Q: The target is the biotin carboxyl carrier protein subunit of acetyl-CoA carboxylase from Chloroflexota, or possibly one domain of it.

Target sequence: MPTFDVIIQGKTYHVEIPDPGASAPAPAELPRRPRVPVARPAVPVSGNDGDEVRAPMPGTILSIEAAVGQAVDSGQVLCTLEAMKMKNPIRAIRAGTVATIAVQVGQTVAYGDLLVTLA

Starting 66-residue minibinder: GGWHEIESPEEFMRAFMRINMYVGRQAERTGDPELRDLFREMMDAWRRAETPAELRRRVRLRVRRP

Predicted complex (target, then binder):
Amino acid sequence: MPTFDVIIQGKTYHVEIPDPGASAPAPAELPRRPRVPVARPAVPVSGNDGDEVRAPMPGTILSIEAAVGQAVDSGQVLCTLEAMKMKNPIRAIRAGTVATIAVQVGQTVAYGDLLVTLA
Amino acid sequence: GGWHEIESPEEFMRAFMRINMYVGRQAERTGDPELRDLFREMMDAWRRAETPAELRRRVRLRVRRP
Repeated sequence: MPTFDVIIQGKTYHVEIPDPGASAPAPAELPRRPRVPVARPAVPVSGNDGDEVRAPMPGTILSIEAAVGQAVDSGQVLCTLEAMKMKNPIRAIRAGTVATIAVQVGQTVAYGDLLVTLA
Repeated sequence: GGWHEIESPEEFMRAFMRINMYVGRQAERTGDPELRDLFREMMDAWRRAETPAELRRRVRLRVRRP
């Protein structure tokens, strides 16, 4: 688990950031047999890490590399955010299939705006 | 290992975005005033900088790997 010091305005902040790909050494035991007798579309897994890919900074969508229905790997570029005249790749933090793309090329986004969802 | 300062512009931007996203999410989730202050400072630095070099002058990042 990498540890960062962020030094801003003469202050030092200590931040420990979990590696999202390494936090679960194993989903060792499957949950008990699911007791969902019907295919409910309302899957309550809204807390899944990496299901929602959001803008880490304000910027403008320069390009969209992913397509709905596309299988992607952890670390694969989904879209490119332009900020400070730099291309900033936005990557999947887990493998999955692109379910929705919530933005368009040229769209201005704010921190936290939804970009892509994975299934 | 020890602490390593992140000086490469590309590595710096990648780390900055990673830290900013994490800090912003944790500040919102927990309401921790220290995290909220850090997030505000990082966003302010981002907004004021016109180039990655300017951002690196406002924000220094050090990393320690286990």

Where does the binder sit?

A: Across two patches. Its C-terminal strand pairs with target T3, D5 and I7, while its helices cover nearby target F4, V6, Y13 and V15 and reach a second patch around target P56, M57, P58, M84, M86 and Y111. All structures and binding effects here come from computation, not measurement. Every swap is in the binder and is made on the template, the best design so far.

Q: Binder Y22 lies against target V15, I17 and P18 and hydrogen-bonds to the target's E16 backbone; binder P52 touches target M86. How does Y22I+P52K affect affinity?

A: Predicted affinity decreases, and no reliable pose emerges. Losing tyrosine's ring and hydroxyl could hurt, as could placing a charge beside methionine.

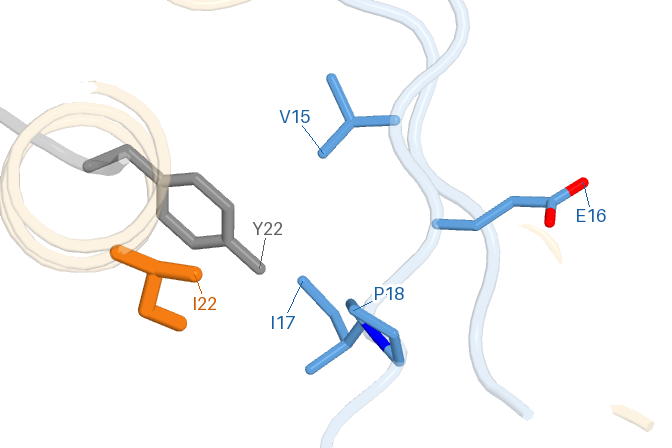
Y22I, with the old side chain gray, the new one orange, and target V15, E16, I17 and P18 blue. Dashes in these pictures mark polar contacts in a single prediction; some don't hold up in repeat predictions, and the text doesn't count them.

Q: Binder L55 touches target M84, and binder V59 meets target I8. Say we make L55V+V59E: gain, loss or no real change?

A: A predicted loss. The binder's placement is uncertain, but shortening one hydrophobic side chain and charging another plausibly weakens packing.

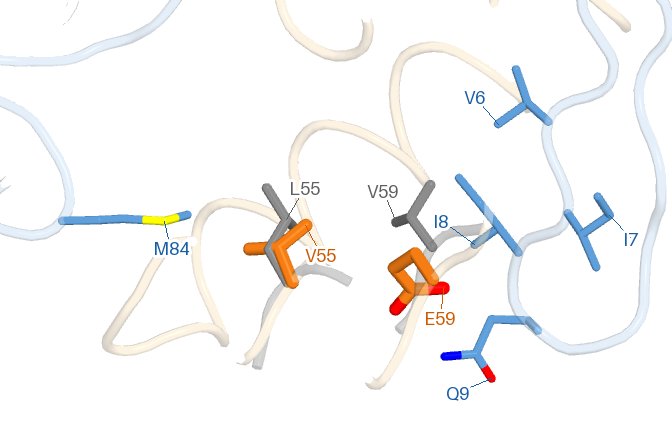
L55V+V59E laid onto the template's pose, near target V6, I7, I8, Q9 and M84.

Q: Binder E34 rests on target Y13; binder R62 pairs backbones with target D5 and touches target I7. Is E34D+R62I stronger or weaker?

A: Neither; predicted binding is about equal, so the template stays. D34 only grazes target Y13, while I62 keeps both contacts, probably because backbone pairing does not require arginine.

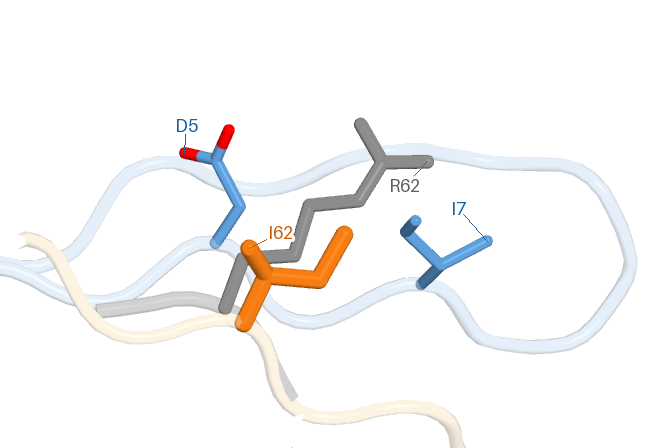
R62I beside target D5 and I7.

Q: Binder R25 sits near target R54, also positive, and binder W46 covers target M57, P58, A83 and M84. What does R25E+W46Y do to affinity?

A: Predicted affinity increases, and this becomes the template. E25 brushes target Y111, while Y46 keeps tryptophan's partners and adds a hydrogen bond to the target's P58 backbone. Relief of charge repulsion, the better-fitting ring or both could be responsible.

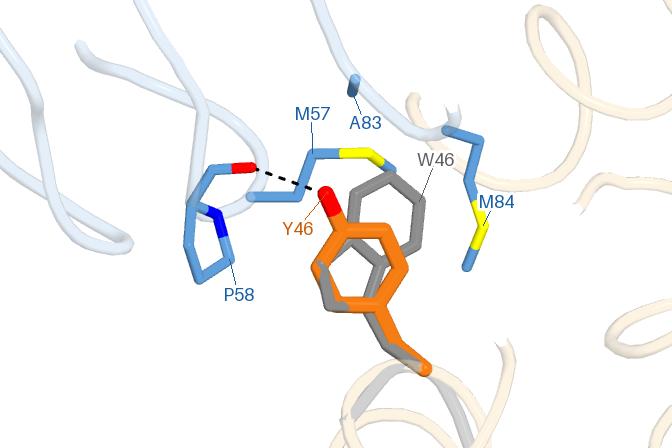
W46Y near target M57, P58, A83 and M84, with the old binder laid onto the new pose.

Q: Binder E50 grazes target M84 and K85, binder R58 grazes target I7, I8 and Q9, and binder R64 pairs backbones with target T3. Does E50D+R58L+R64L bring a gain, a loss or neither?

A: A predicted gain, and all three swaps carry forward. D50 and L58 remain peripheral. L64 keeps the pairing and now also packs against target T3, and binder E41 reaches target Q9. The extra packing may help, though no swap is isolated.

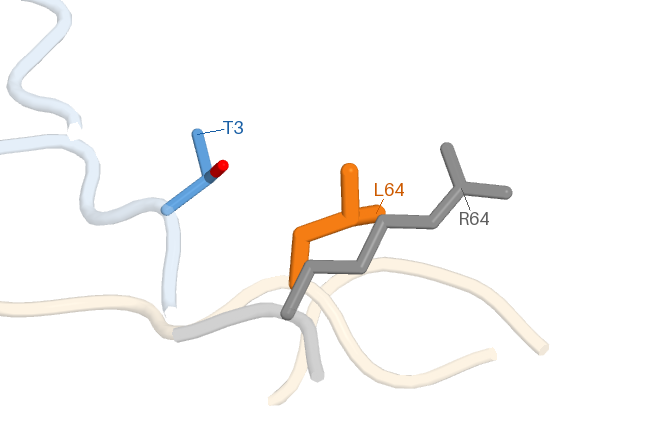
R64L beside target T3.

Q: Binder A27, in the first helix, has no lasting target contact. Is A27V stronger or weaker?

A: Much weaker, by prediction. V27 still makes no stable contact, but the pose shifts: binder P9 and E10 leave target M86, binder F16 leaves target M57, and binder M42 meets target I8. Bulkier, beta-branched valine may disturb the binder's own helix packing.

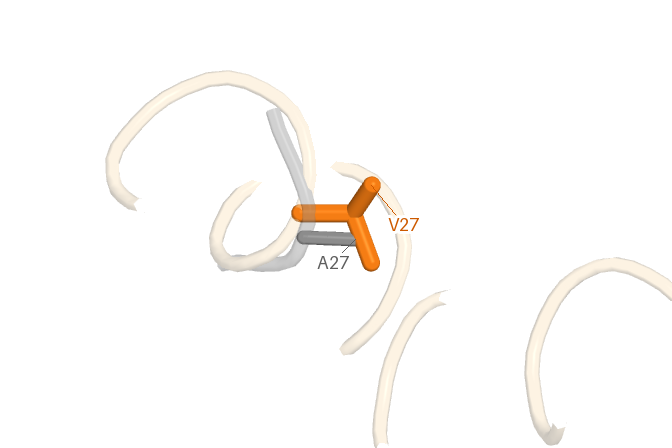
A27V, with the old binder laid onto the new pose and no target residue near enough to draw.

Q: Binder F39 leans on target Y111; binder Y46 touches target M57, P58 and M84 and has that backbone hydrogen bond. How does affinity respond to F39L+Y46V?

A: Computed affinity increases, giving a new template. L39 only skims target Y111, which binder N20 and M43 now engage. V46 retains target M57 and M84 without the hydrogen bond, and binder F16 leaves target M57. Smaller side chains may let the helices settle differently; evidently 46 need not be aromatic.

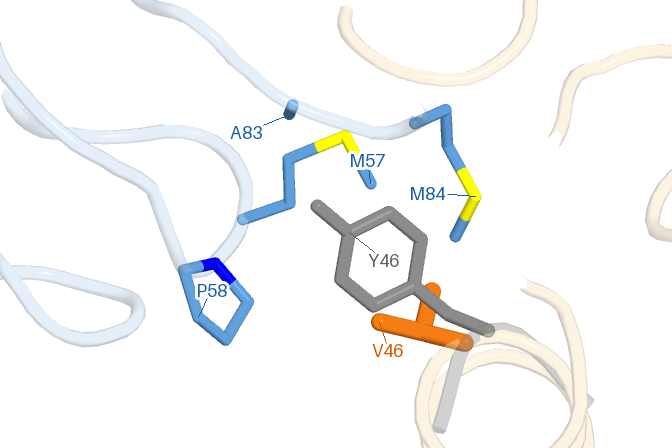
Y46V among target M57, P58, A83 and M84.

Q: Binder E10 touches target M86. Binder R18 touches target P2 and I17 and forms a salt bridge with target D19, while binder D50 grazes target M84 and K85. Gain, loss or no change for E10R+R18K+D50A?

A: A large predicted loss. R10 scarcely reaches target M86, and binder P9 loses it. K18 keeps only target I17, and A50 stays peripheral. Thinner contact at both patches, including the missing salt bridge, is the likely cause.

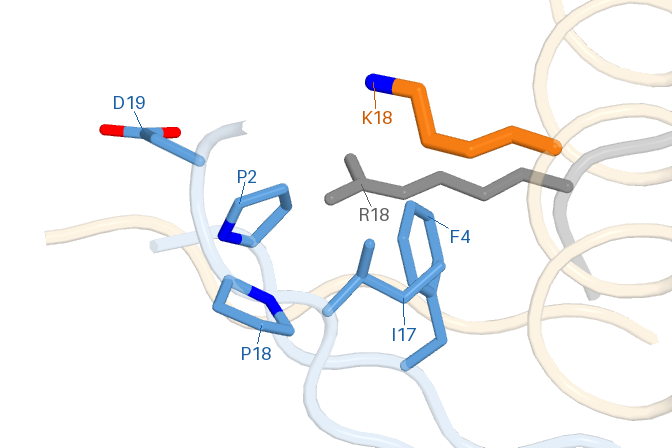
R18K near target P2, F4, I17, P18 and D19.

Q: Binder L38 and L61 both touch target V6, and L38 also meets target Y13. Stronger or weaker with L38A+L61A?

A: Far weaker in the prediction. A38 retains only target Y13, and A61 just brushes target D5. Alanines appear too short to cover target V6, though each swap's share is unknown.

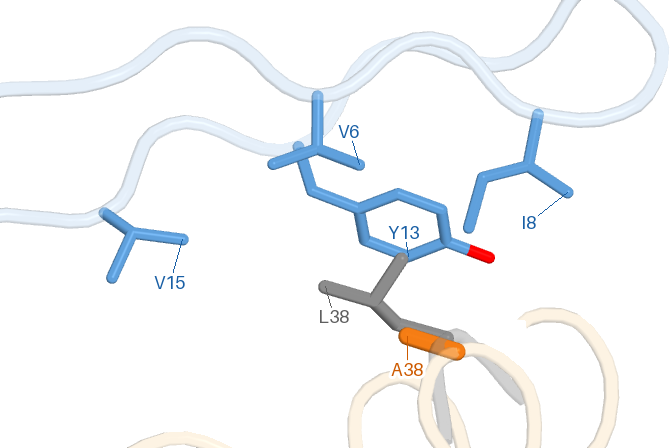
L38A facing target V6, I8, Y13 and V15.

Q: Binder M21 lies on target R54, A55 and P56. Binder R62, besides pairing backbones, now packs against target D5 and I7 and salt-bridges that aspartate. What is the effect of M21D+R62T?

A: Predicted affinity drops sharply, and the binder moves. D21 turns to target P89 and R91, T62 keeps only the pairing, and binder N20 loses its hydrogen bond to target P56. Since an earlier template tolerated isoleucine at 62, the charge at 21 is the likelier cause, despite new salt bridges to target R91.

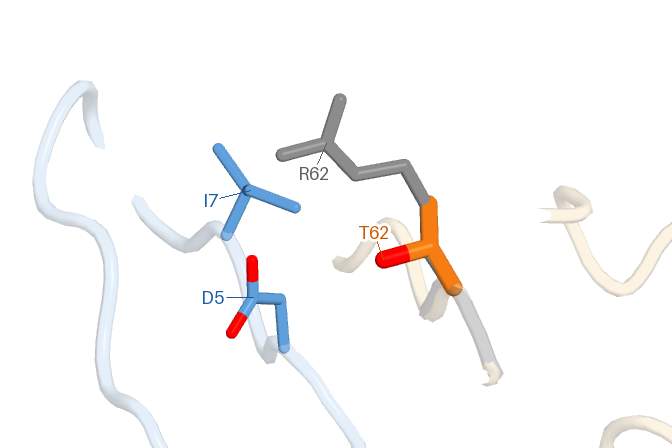
R62T beside target D5 and I7, with the old binder laid onto the new pose.

Q: Binder M17 contacts target P56, M57 and N88; binder P52 contacts target M84 and M86. Say we introduce M17F+P52D: gain, loss or neither?

A: A large computed loss. The pose changes, neither new residue holds a target contact, and binder M13 leaves target M57. A rigid ring may not fit where methionine does, and aspartate is a poor partner for the target's methionines.

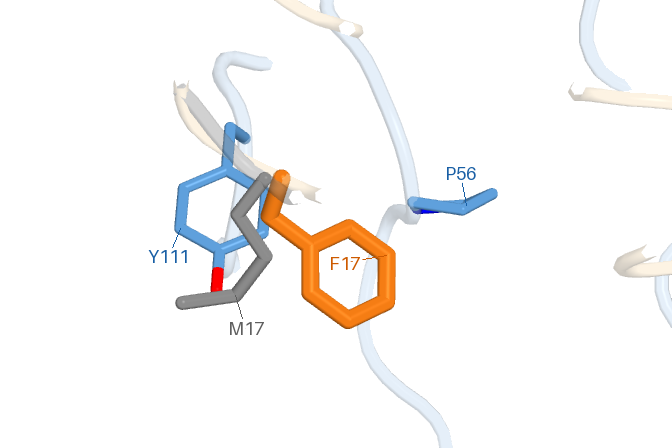
M17F near target P56 and Y111, with the old binder laid onto the new pose.

Q: Back to binder L38, on target V6 and Y13. Is L38F stronger or weaker?

A: Weaker, as modelled. F38 keeps both partners, but contacts elsewhere rearrange: some form, while binder M21 loses target R54 and binder Y22 loses target V15. The ring may be too bulky for a space that suits leucine.

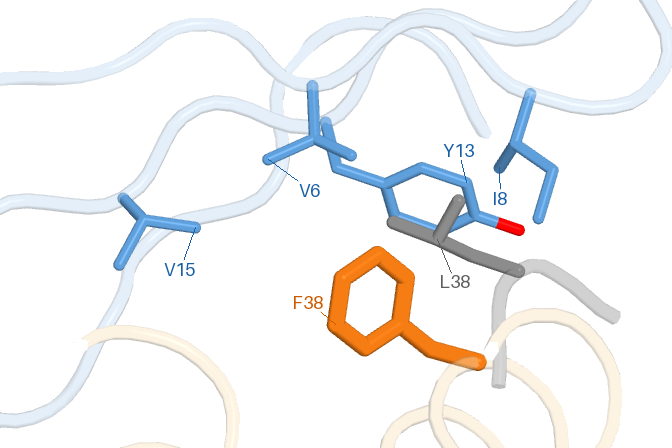
L38F facing target V6, I8, Y13 and V15.

Q: Binder E25 lightly touches target N48 and Y111. How does E25I affect affinity?

A: Predicted affinity falls steeply. I25 has no persistent target contact, and so small a contact change does not explain the drop. A preference for negative charge near target R54 would fit both this result and the earlier gain involving R25E.

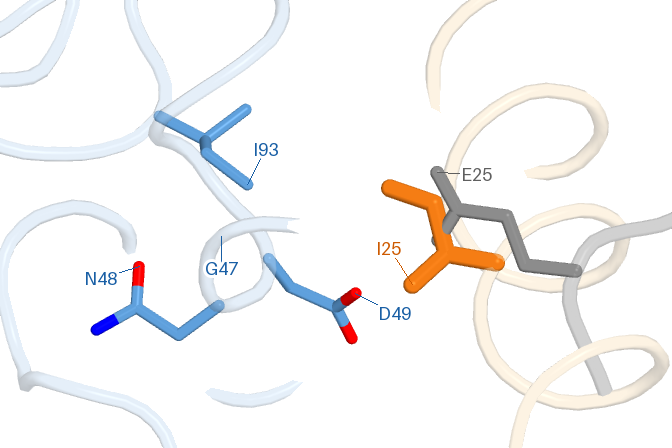
E25I near target G47, N48, D49 and I93.

Q: Binder L39 skims target Y111. Gain, loss or no real change with L39H?

A: A predicted gain, and H39 joins the template. It packs against target Y111, and binder V46 reaches target P58, although binder N20 loses its bond to that tyrosine. A compact polar ring may suit the tyrosine better than leucine does.

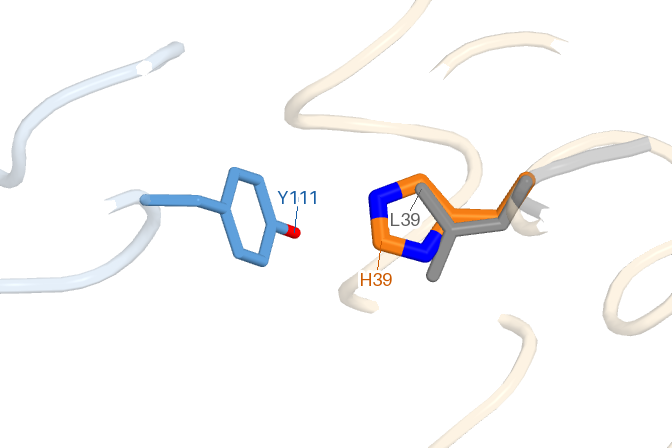
L39H beside target Y111.

Q: Binder R29 hydrogen-bonds to target S46. Is R29K stronger or weaker?

A: About equal by prediction, so R29 stays. K29 merely brushes target S46 and G47, while binder M13 gains target M86. The hydrogen bond probably contributes little.

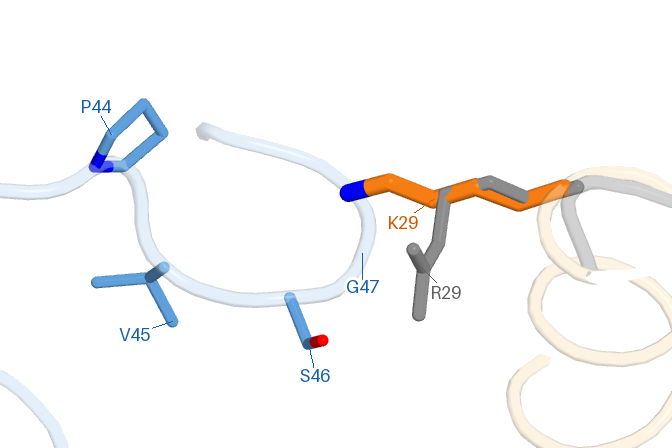
R29K near target P44, V45, S46 and G47.

Q: Binder R48 grazes target Q9, and binder T51 grazes target M84 and K85. What does R48Y+T51I do to affinity?

A: Computed affinity decreases. Y48 has no stable partner on the target, while I51 packs against target K85. These contacts leave the decline unexplained.

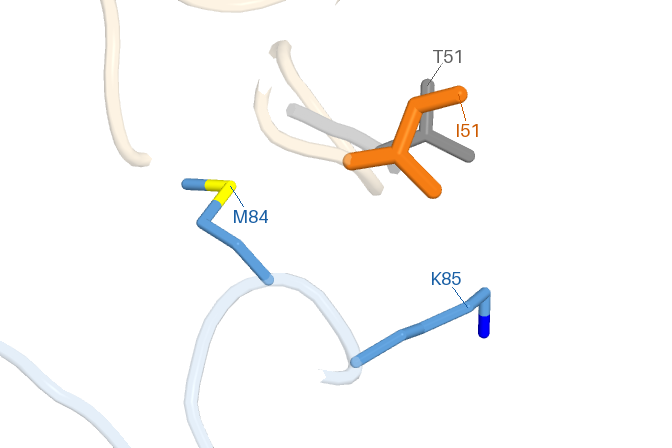
T51I beside target M84 and K85.

Q: Binder M17 touches target P56, M57 and N88; binder R18 touches target P2 and I17; binder M21 touches target R54, P56 and Y111. Gain, loss or neither for M17S+R18L+M21I?

A: A predicted loss. S17 keeps only target P56, L18 trades target P2 for F4, and I21 retains its partners. Reduced packing at 17 is a plausible cause, but binder R14 also comes close to the like charge of target R91.

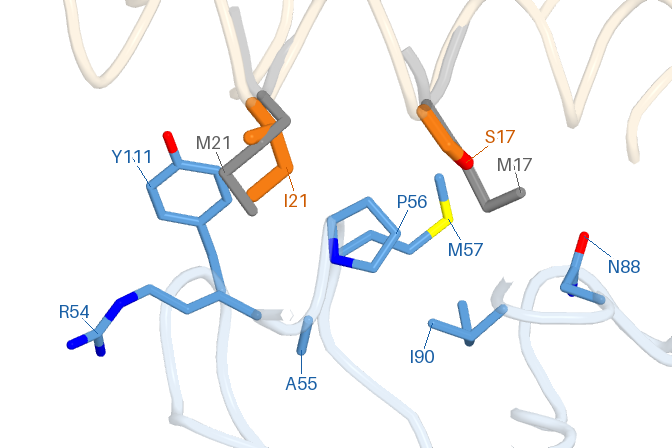
M17S+M21I near target R54, P56, M57, N88 and Y111.

Q: Binder F16 has no consistent target contact in this template. Stronger or weaker with F16V?

A: Predicted to be weaker. V16 brushes target M57, and target F4 loses binder I6 while gaining binder A15. Phenylalanine may support the binder's own core, positioning the residues that do touch the target.

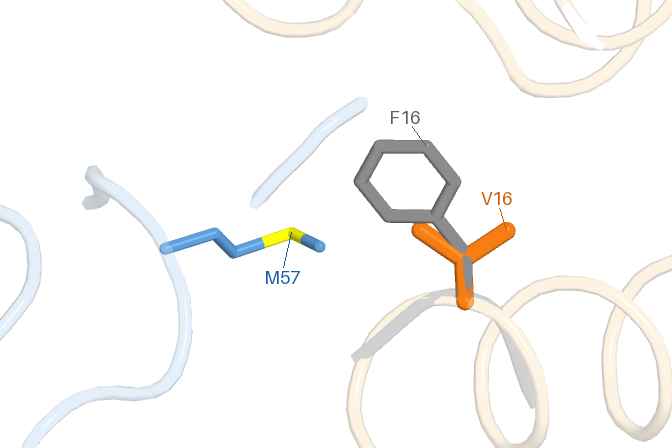
F16V near target M57.

Q: Which design comes out best overall?

A: The template from the L39H trial, carrying R25E+F39H+W46V+E50D+R58L+R64L relative to the start. It is predicted to bind far better than the starting design, with a confidently modelled interface.

Final sequence: GGWHEIESPEEFMRAFMRINMYVGEQAERTGDPELRDLHREMMDAVRRADTPAELRRLVRLRVLRP

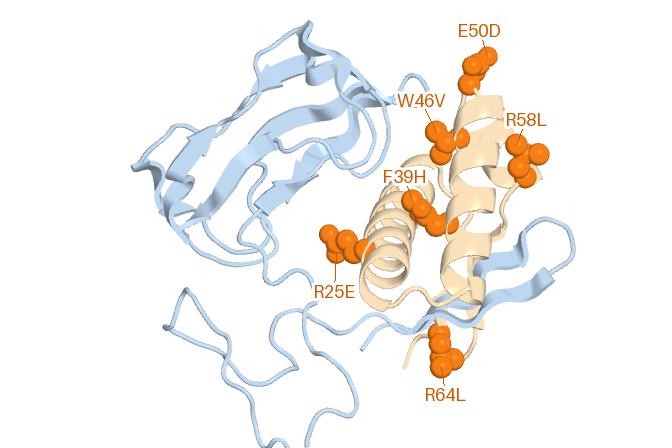
The whole final complex, with the target pale blue, the binder pale orange and side chains that differ from the start as orange spheres.

Q: What does this target want from a binder?

A: The predictions favor covering both patches. At the first, binder positions 60, 62 and 64 pair backbones with target I7, D5 and T3, with some side-chain freedom at 62 and 64. Binder leucines 38 and 61 cover target V6, and binder R18 and Y22 lie against target I17.

At the second, they favor flexible hydrophobic methionines at binder 17 and 21 around target P56, a compact valine at 46, and nonpolar residues at 52 and 55 against target M84. Histidine at binder 39 suits target Y111, and glutamate at binder 25 hydrogen-bonds to target N48 in the final model.

Single swaps argue against isoleucine at binder 25, phenylalanine at 38, and valine at 16 or 27, even though those last two positions hardly meet the target. Combined swaps argue, less specifically, against trimming the hydrophobic contacts or putting charges at binder 21, 52 or 59.